Researcher: The target is a tRNA methyltransferase from Bacillaceae.

Target sequence: MKIFENIVNHKVNNITGEELLKYAEPFKLEITKSQANKIAQYLRSTKVNIFDDKERVVLVKEIAKIAGPETAKEVNKLFVLFTKDKKK

Starting nanobody, numbered sequentially along the chain: QVQLQESGGGLVQPGGSLRLSCAASGFTISDSDMGWVRQAPGEGREWVSAIIPFLDVMYYADSVKGRFTIARDNVKNTLYLLMDSLKSDDTAVYYCARILDLSSADDFPSAYWGQGTQVTVSS

In silico complex, binder last:
């Protein structure tokens, strides 16, 4: 079991719609509050492992149903940034 | 160039307190994923604590929760580990580390390390 993967997954799976909007704002992702809340609820109910490629594909498909495929791609990029030193 | 310099270790009795410092240069710690790793004699390294600013998260190993606190002084570009209620099991060399990629940080060594500071808890 990996300590830091668990930290990132816990953050993703407990993210609120307000937090998602906050994280999205510097990257100019166009998601509405309603869409962000629906994405957050899906994550809370499903408990995704963001580091598992198969589970992440399923997540992207579900976000695309909520907000369209372009937004889903951008939200996925944002979640990948949760794993990286932001300044690099 | 990235440099990390630990200080503040020493000999202390059980129940005592220490504050470890890690002066950083070559990068800004305010936005950096940072942590403390310890290695006891004859044992492997273990993460003790970490701070991940982008996620607004602090991690503590179960063995140190409630006793250790990770903190930063962004003006001095310095990371701290405040250690209270020290036990003999806390005896180790403590290293400051910068984490470049959280997905590989548990496998070492994709982090930068300092030279370490010795903490010895003995009666």
């Amino acid at each position: 079991m990996k300590i830091f993967e668990n930290i990132v997954n816990h953050k993703v799976n407990n993210i609120t719609g307000e937090e998602l909007l906050k994280y999205a704002e510097p990257f100019k992702l166009e998601i509405t509050k309603s869409q962000a809340n629906k994405i957050a609820q899906y994550l809370r109910s499903t408990k995704v492992n963001i580091f598992d490629d198969k589970e992440r594909v399923v997540l992207v498909k579900e976000i695309a149903k909520i907000a369209g495929p372009e937004t889903a791609k951008e939200v996925n990029k944002l979640f990948v940034l949760f794993t990286k030193d932001k300044k690099k | 160039q990235v440099q990390l310099q630990e200080s503040g270790g020493g000999l202390v009795q059980p129940g005592g307190s220490l504050r470890l410092s890690c002066a950083a240069s070559g990068f800004t710690i305010s936005d950096s994923d940072m942590g403390w790793v310890r290695q006891a004699p004859g044992e492997g390294r273990e993460w003790v604590s970490a701070i991940i600013p982008f996620l607004d998260v602090m991690y503590y190993a179960d063995s140190v929760k409630g006793r250790f606190t990770i903190a930063r002084d962004n003006v001095k570009n310095t990371l701290y580990l405040l250690m209270d209620s020290l036990k003999s099991d806390d005896t180790a060399v403590y290293y400051c580390a910068r984490i470049l990629d959280l997905s590989s940080a548990d496998d070492f060594p994709s982090a930068y390390w300092g030279q370490g500071t010795q903490v010895t808890v003995s009666s």

Modeller: Every structure and binding outcome here is a computed prediction, not a measurement.

Researcher: The first step is D33->N in the binder's CDR1, where the aspartate only grazes target K84 and D85. Is that favourable for binding?

Modeller: Yes, it is predicted to be favourable, and it becomes the baseline. N33 just brushes target F82. Binder I52 and F54 gain packing against target V8, and F54 trades target Y23 for F79, while L55 loses a backbone hydrogen bond to target K11. The benefit may come from this resettling of CDR2.

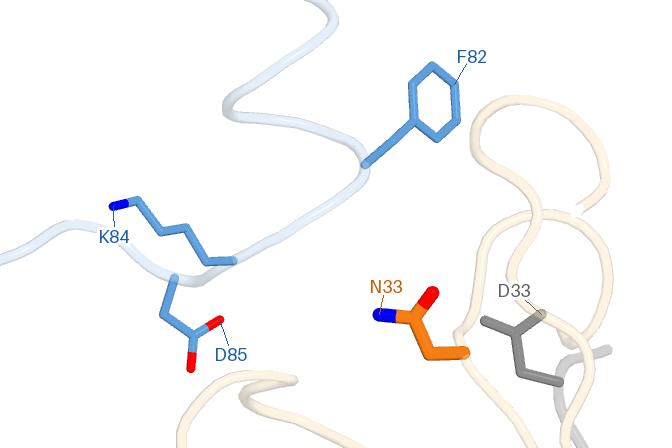
D33->N near target F82, K84 and D85, with the old side chain gray, the new one orange and target residues blue. These views use one predicted model apiece and draw its polar contacts as dashes; the text follows the consensus of the predictions, so the two can differ.

Researcher: In CDR2, F54 now rests against target V8, V12, F79 and F82. Is the F54->G variant a poorer binder than the baseline?

Modeller: Yes, it is modelled as poorer. The pose shifts, and G54 only skims target Y23 and K86. Removing the ring probably leaves that hydrophobic patch underfilled.

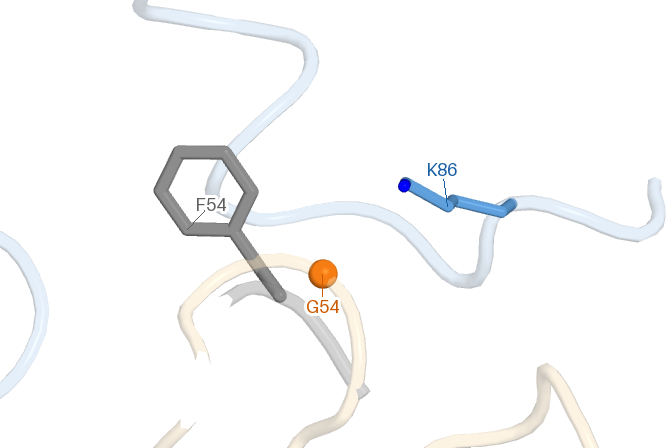
F54->G near target K86, with the old binder laid onto the new pose.

Researcher: D31 in CDR1 has no lasting target contact. Tell me what D31->T does to affinity.

Modeller: Predicted affinity is about the same, so D31 stays. Threonine finds no steady partner either, which may explain the indifference, although binder V57 loses its contact with target V8.

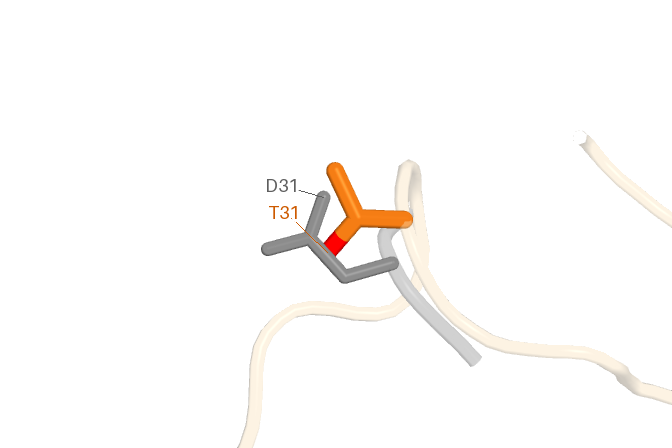
D31->T, with no target residue close enough to draw.

Researcher: F54->S replaces that same ring on target V8, V12, F79 and F82. Weaker or stronger?

Modeller: Much weaker in the prediction, with no reliable pose. Like glycine, serine is presumably too small to cover this nonpolar surface.

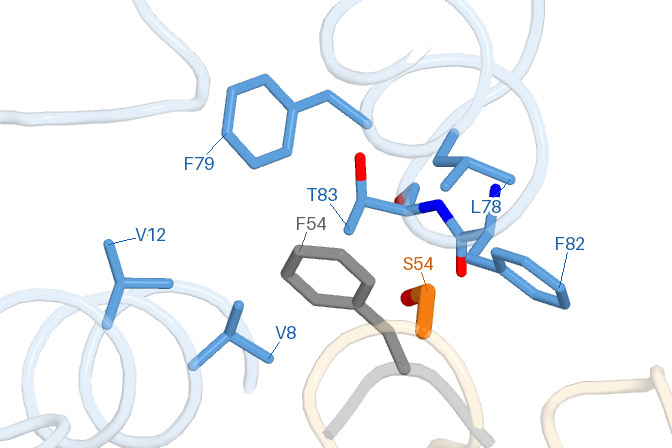
F54->S laid onto the earlier pose, beside target V8, V12, F79 and F82.

Researcher: S103 in CDR3 lies against target E5 and hydrogen-bonds to it. Would S103->Y outcompete the baseline?

Modeller: No, it is expected to lose by a wide margin. Y103 gives up E5 to pack against target F51 and hydrogen-bond to its backbone. The ring may be too bulky to sit where serine does.

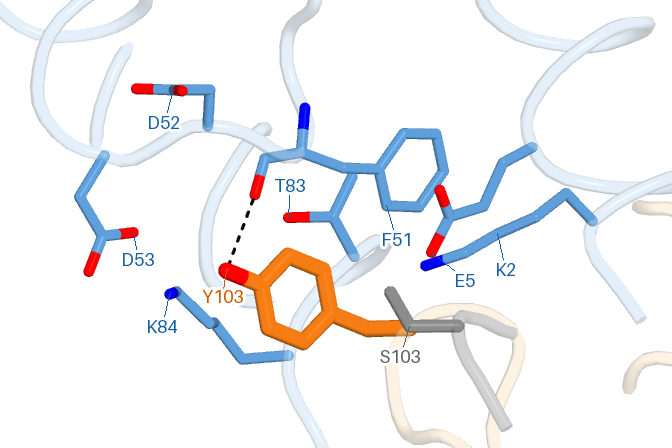
S103->Y among target residues including E5, F51 and T83.

Researcher: Next come L55->F, I99->V, L100->N and L102->M together. L55 contacts target K11, V12, I15 and Y23. In CDR3, I99 meets target F4, L100 grazes D85, and L102 meets F4 and F51. Does the set help or hurt?

Modeller: It hurts predicted binding badly. F55 swaps target I15 for V8 and F82, which M102 also reaches. V99 keeps target F4 and N100 stays peripheral, while binder F54 loses target V8 and F79. The new side chains may displace F54, but no single mutation can be blamed.

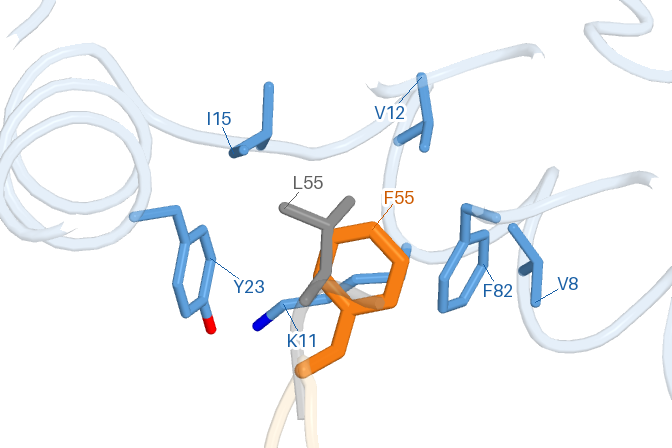
L55->F with target V8, K11, V12, I15, Y23 and F82.

Researcher: Is combining N33->I, A50->W, L55->Q and A105->S favourable? N33 brushes target F82, both alanines sit against target F4, and L55 covers target K11, V12, I15 and Y23.

Modeller: No, the prediction is strongly unfavourable, and the binder has no dependable placement. Tryptophan might crowd target F4, and the polar replacements might weaken hydrophobic packing, but their effects cannot be separated.

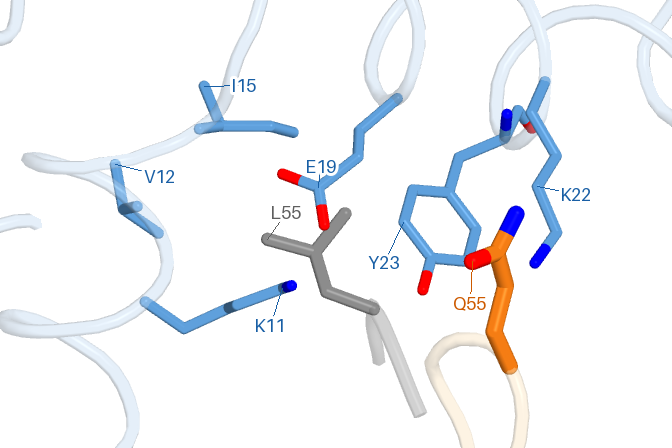
L55->Q laid onto the earlier pose, near target K11, V12, I15 and Y23.

Researcher: Binder D56 touches target Y23, Y59 covers target I3, F4 and I7, I99 meets F4, and D106 hydrogen-bonds to the target's K2 backbone. Do D56->P, Y59->H, I99->T and D106->G together make a poorer binder?

Modeller: Yes, far poorer as modelled, with no trustworthy pose. Plausibly the cover over target F4 thins, while proline and glycine alter the loop shapes.

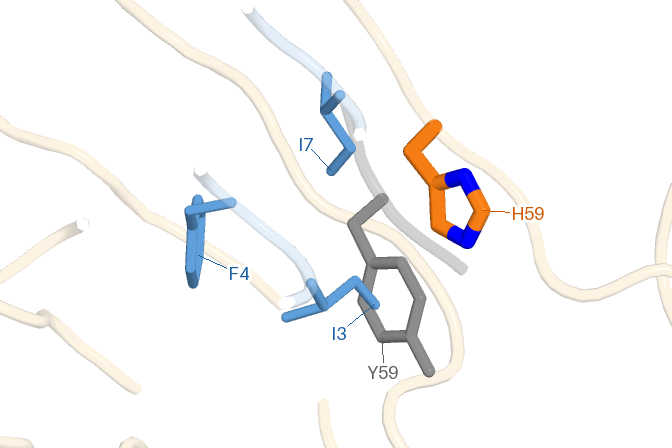
Y59->H beside target I3, F4 and I7.

Researcher: Binder L102 nestles against target F4 and F51. What does L102->R alone do to affinity?

Modeller: It sharply lowers predicted affinity, and no convincing complex emerges. A charged group is probably costly to bury in this hydrophobic spot.

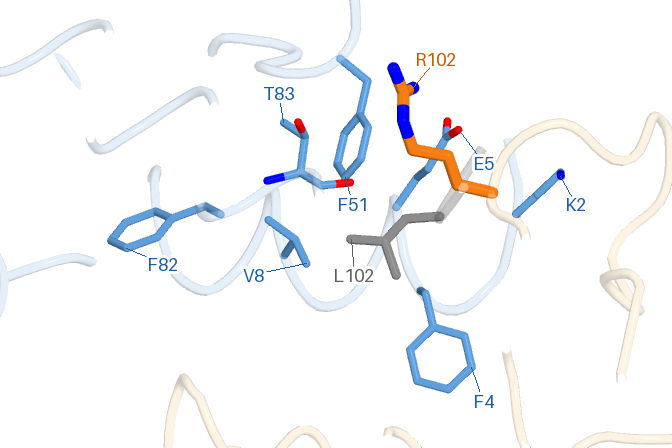
L102->R surrounded by target F4, V8, F51, F82 and T83.

Researcher: Take A50->I, L55->V, I99->S and L102->K. Binder A50, I99 and L102 share target F4, L102 also meets F51, and L55 spans target K11, V12, I15 and Y23. Weaker or stronger?

Modeller: Much weaker, by prediction, in a shifted pose. I50 reaches target I3, F4 and I7, and V55 keeps a backbone hydrogen bond to target Y23 but packs only against F82. S99 hydrogen-bonds to target D85, and K102 makes only glancing contacts. Losing two nonpolar partners of target F4 may outweigh the gains.

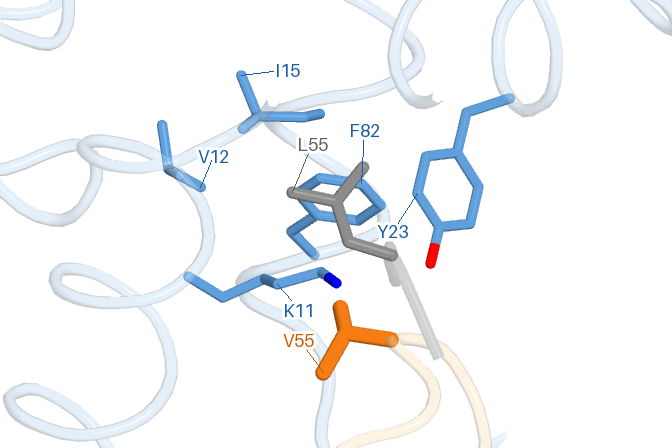
L55->V with target K11, V12, I15, Y23 and F82.

Researcher: Now S32->A, I52->L, F54->R and V57->I. S32 has no steady contact, I52 meets target F4 and V8, F54 covers target V8, V12, F79 and F82, and V57 meets target I7, V8 and K11. Would this outcompete the baseline?

Modeller: Yes, it is predicted to, and all four join N33 in the new baseline. R54 lies along target L81 and F82 and forms a salt bridge with D85. I57 keeps valine's partners, while A32 and L52 touch only lightly. Binder N33 gains a hydrogen bond to target D85, and L55 moves from target V12 and I15 to V8 and F82. Arginine's long stem and charged tip seem to suit this edge of the patch, though the credit belongs to the set.

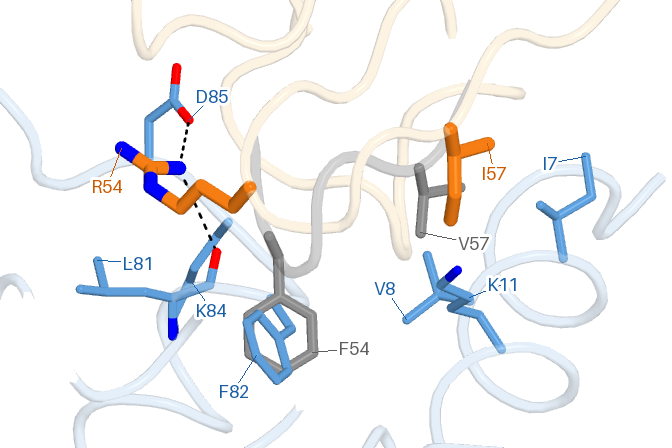
F54->R and V57->I with target I7, V8, K11, L81, F82 and D85.

Researcher: Here binder A50 meets target F4, and L55 covers target V8, K11, Y23 and F82. D56 has a salt bridge to target K22 and a hydrogen bond to Y23, and S103 touches target E5 and F51. Is A50->L with L55->F, D56->Y and S103->I favourable?

Modeller: No, it is computed to be very unfavourable, and the pose is uncertain. All four side chains grow and the charge facing target K22 disappears, so crowding and lost pairing are both plausible.

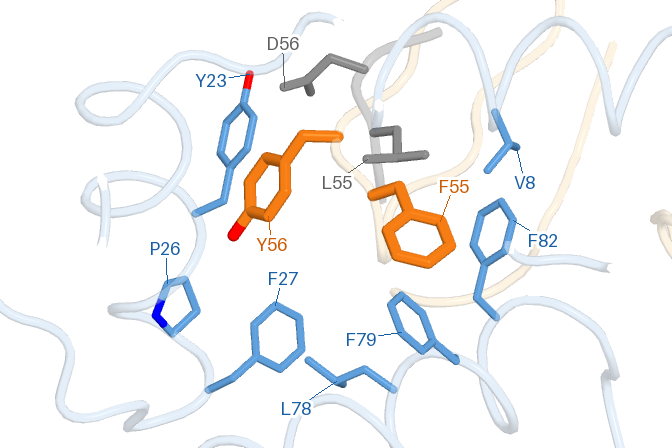
L55->F and D56->Y near target V8, Y23, F27 and F82.

Researcher: Consider L52->F, L55->G, I57->V and D101->Y. L52 grazes target F4 and V8, L55 covers target V8, K11, Y23 and F82, I57 meets target I7, V8 and K11, and D101 leans on target K84. Is this a poorer binder?

Modeller: Yes, it is expected to be much poorer, with no settled pose. Stripping away the well-connected L55 side chain is one possible cause, and fitting in two new rings is another.

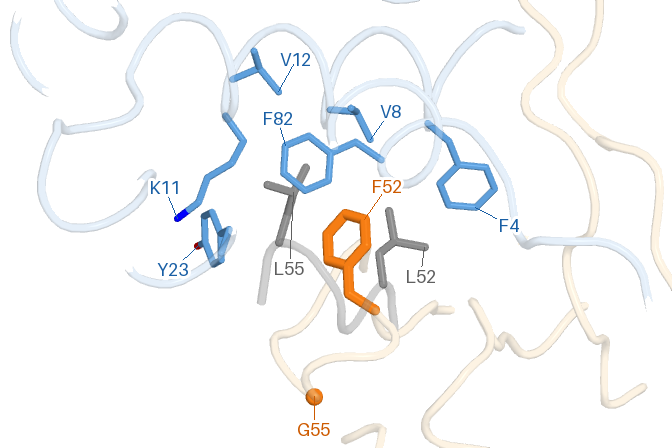
L55->G and L52->F laid onto the earlier pose, near target F4, V8, Y23 and F82.

Researcher: Binder D56 pairs with target K22 and Y23. Tell me what D56->G does to affinity.

Modeller: It lowers predicted affinity. G56 holds no steady contact, suggesting that the salt bridge and hydrogen bond contribute, though glycine may also loosen the loop.

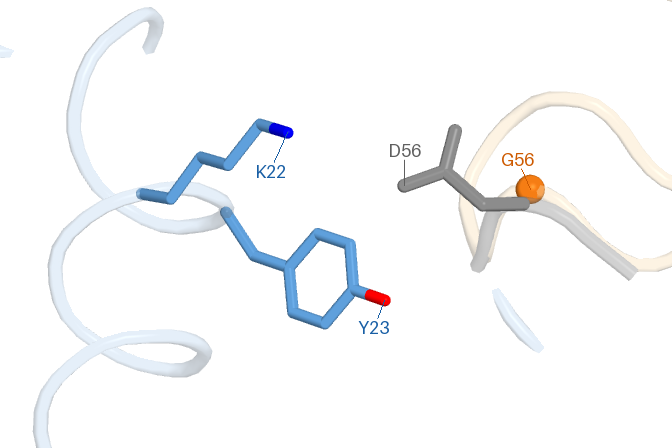
D56->G beside target K22 and Y23.

Researcher: Binder S103 sits against target E5 and F51. Weaker or stronger with S103->G?

Modeller: Neither, as modelled, so serine stays. G103 only skims target E5, F51 and T83. Given the tyrosine result, staying small seems to matter more than having a hydroxyl.

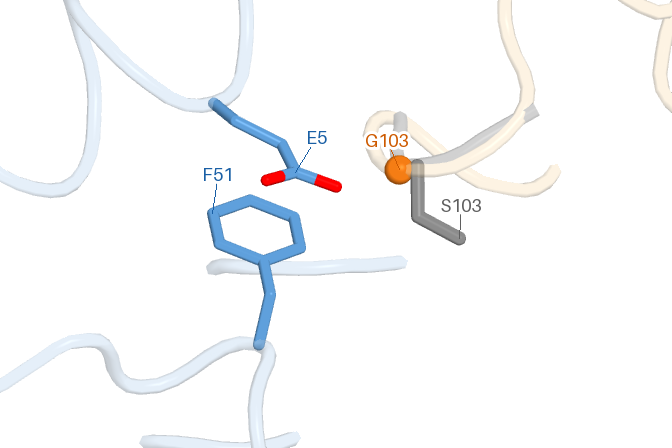
S103->G beside target E5 and F51.

Researcher: In this baseline, binder D31 grazes target D85. Would D31->T outcompete it?

Modeller: Plausibly not; the predictions are evenly matched, and D31 remains. T31 makes the same faint contact, so the position probably contributes little.

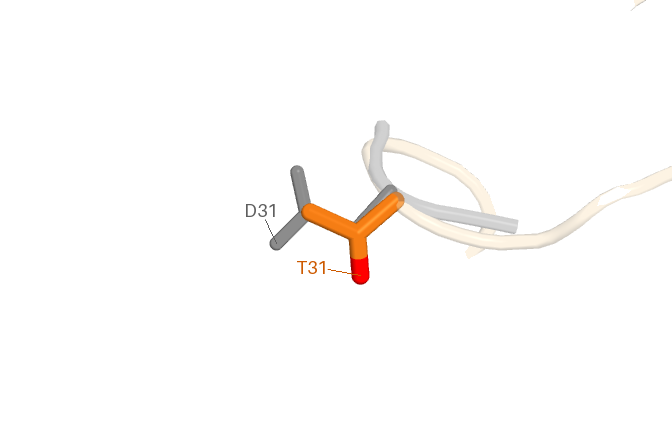
D31->T, with no target residue within drawing range.

Researcher: Binder R54 engages target L81, F82 and D85, and L102 meets target F4, F51 and T83. S103 touches target E5 and F51, and D106 bonds to the target's K2 backbone. Does combining R54->S, L102->R, S103->G and D106->L help or hurt?

Modeller: It greatly hurts predicted binding, leaving no credible pose. Serine at 54 and arginine at 102 are each damaging alone on the earlier baseline, making them likelier causes than S103->G. The share due to D106->L is unknown.

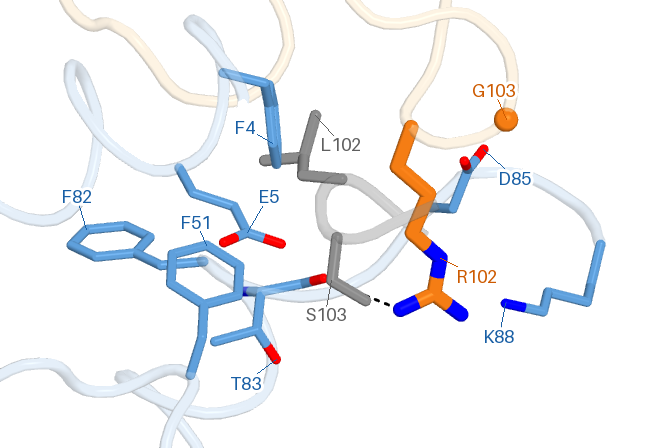
L102->R and S103->G near target F4, E5, F51 and T83.

Researcher: Is L52->K with R54->Y, D56->E and L102->I favourable? L52 brushes target F4 and V8, R54 engages target L81, F82 and D85, D56 holds target K22 and Y23, and L102 meets target F4, F51 and T83.

Modeller: No, it is predicted to be highly unfavourable, and the binder cannot be placed reliably. Lysine brings charge near hydrophobic residues, and tyrosine cannot form the salt bridge to target D85. Either could matter, as could the two subtler mutations.

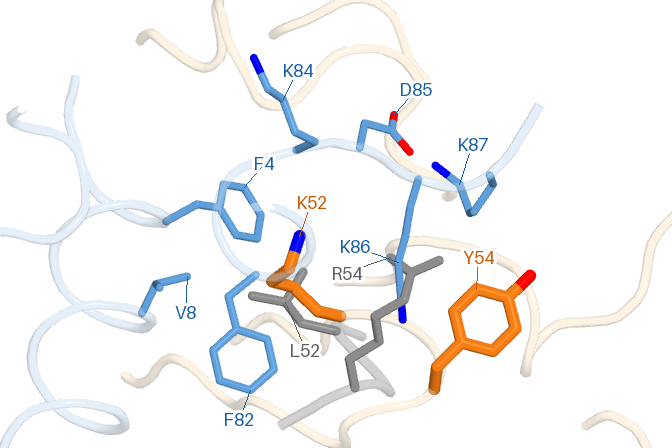
R54->Y and L52->K near target F4, V8, F82 and D85.

Researcher: A32->S, L52->I and I57->V restore starting residues, alongside S104->A. A32 grazes target D85, L52 brushes target F4 and V8, I57 meets target I7, V8 and K11, and S104 has no steady partner. Is this a poorer binder?

Modeller: Yes, far poorer in the prediction. I52 packs against target F4 and I7, V57 retains only I7, and positions 32 and 104 stay marginal. Binder N33 loses its hydrogen bond to target D85, R54 loses target L81, and L55's backbone bond moves from target Y23 to K11. R54 may need its companion mutations, although S104->A clouds that inference.

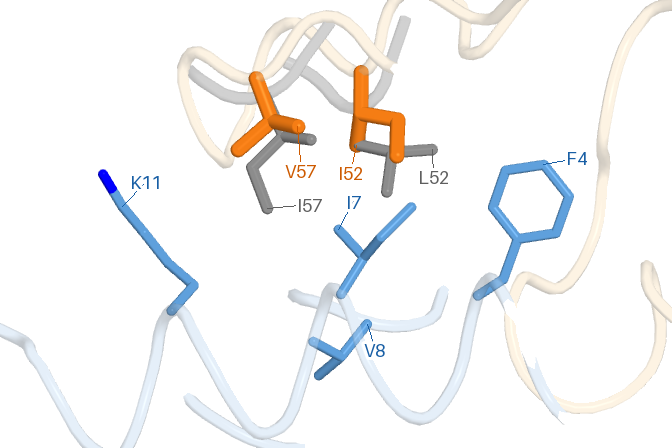
I57->V and L52->I with target F4, I7, V8 and K11.

Researcher: Which design comes out best?

Modeller: The one carrying S32->A, D33->N, I52->L, F54->R and V57->I. It has a confidently modelled interface and is predicted to bind far better than the start.

Its sequence: QVQLQESGGGLVQPGGSLRLSCAASGFTISDANMGWVRQAPGEGREWVSAILPRLDIMYYADSVKGRFTIARDNVKNTLYLLMDSLKSDDTAVYYCARILDLSSADDFPSAYWGQGTQVTVSS

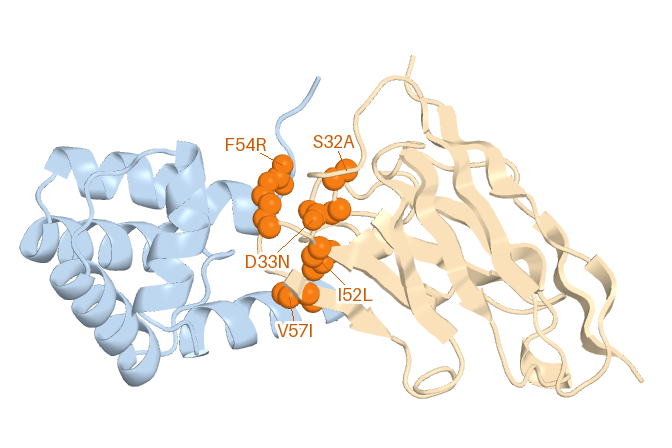
The final complex, with the target pale blue, the binder pale orange and side chains that differ from the start as orange spheres.

Researcher: What does this target want from a binder?

Modeller: The predictions favour a hydrophobic enclosure for target F4, built from binder W47, A50, Y59, I99, L102 and A105. Beside it, the aliphatic binder residues L55 and I57 cover target I7, V8, K11, Y23 and F82. Position 54 does best with a large side chain reaching target F82, with arginine favoured in the company of A32, L52 and I57.

Around that core, they favour matched polar partners: binder N33, R54 and R98 at target D85, an aspartate at 56 for target K22 and Y23, and binder D106 at the target's K2 backbone. Binder L100 and L102 add backbone hydrogen bonds to target D85 and T83. Position 31 tolerates threonine, and 103 accepts serine or glycine.

The clearest things to avoid are tiny residues at 54, glycine at 56, arginine at 102 and a bulky ring at 103. Enlarging A50 or replacing L55 or I99 also accompanies much weaker predicted binding, though that evidence comes only from combined mutations.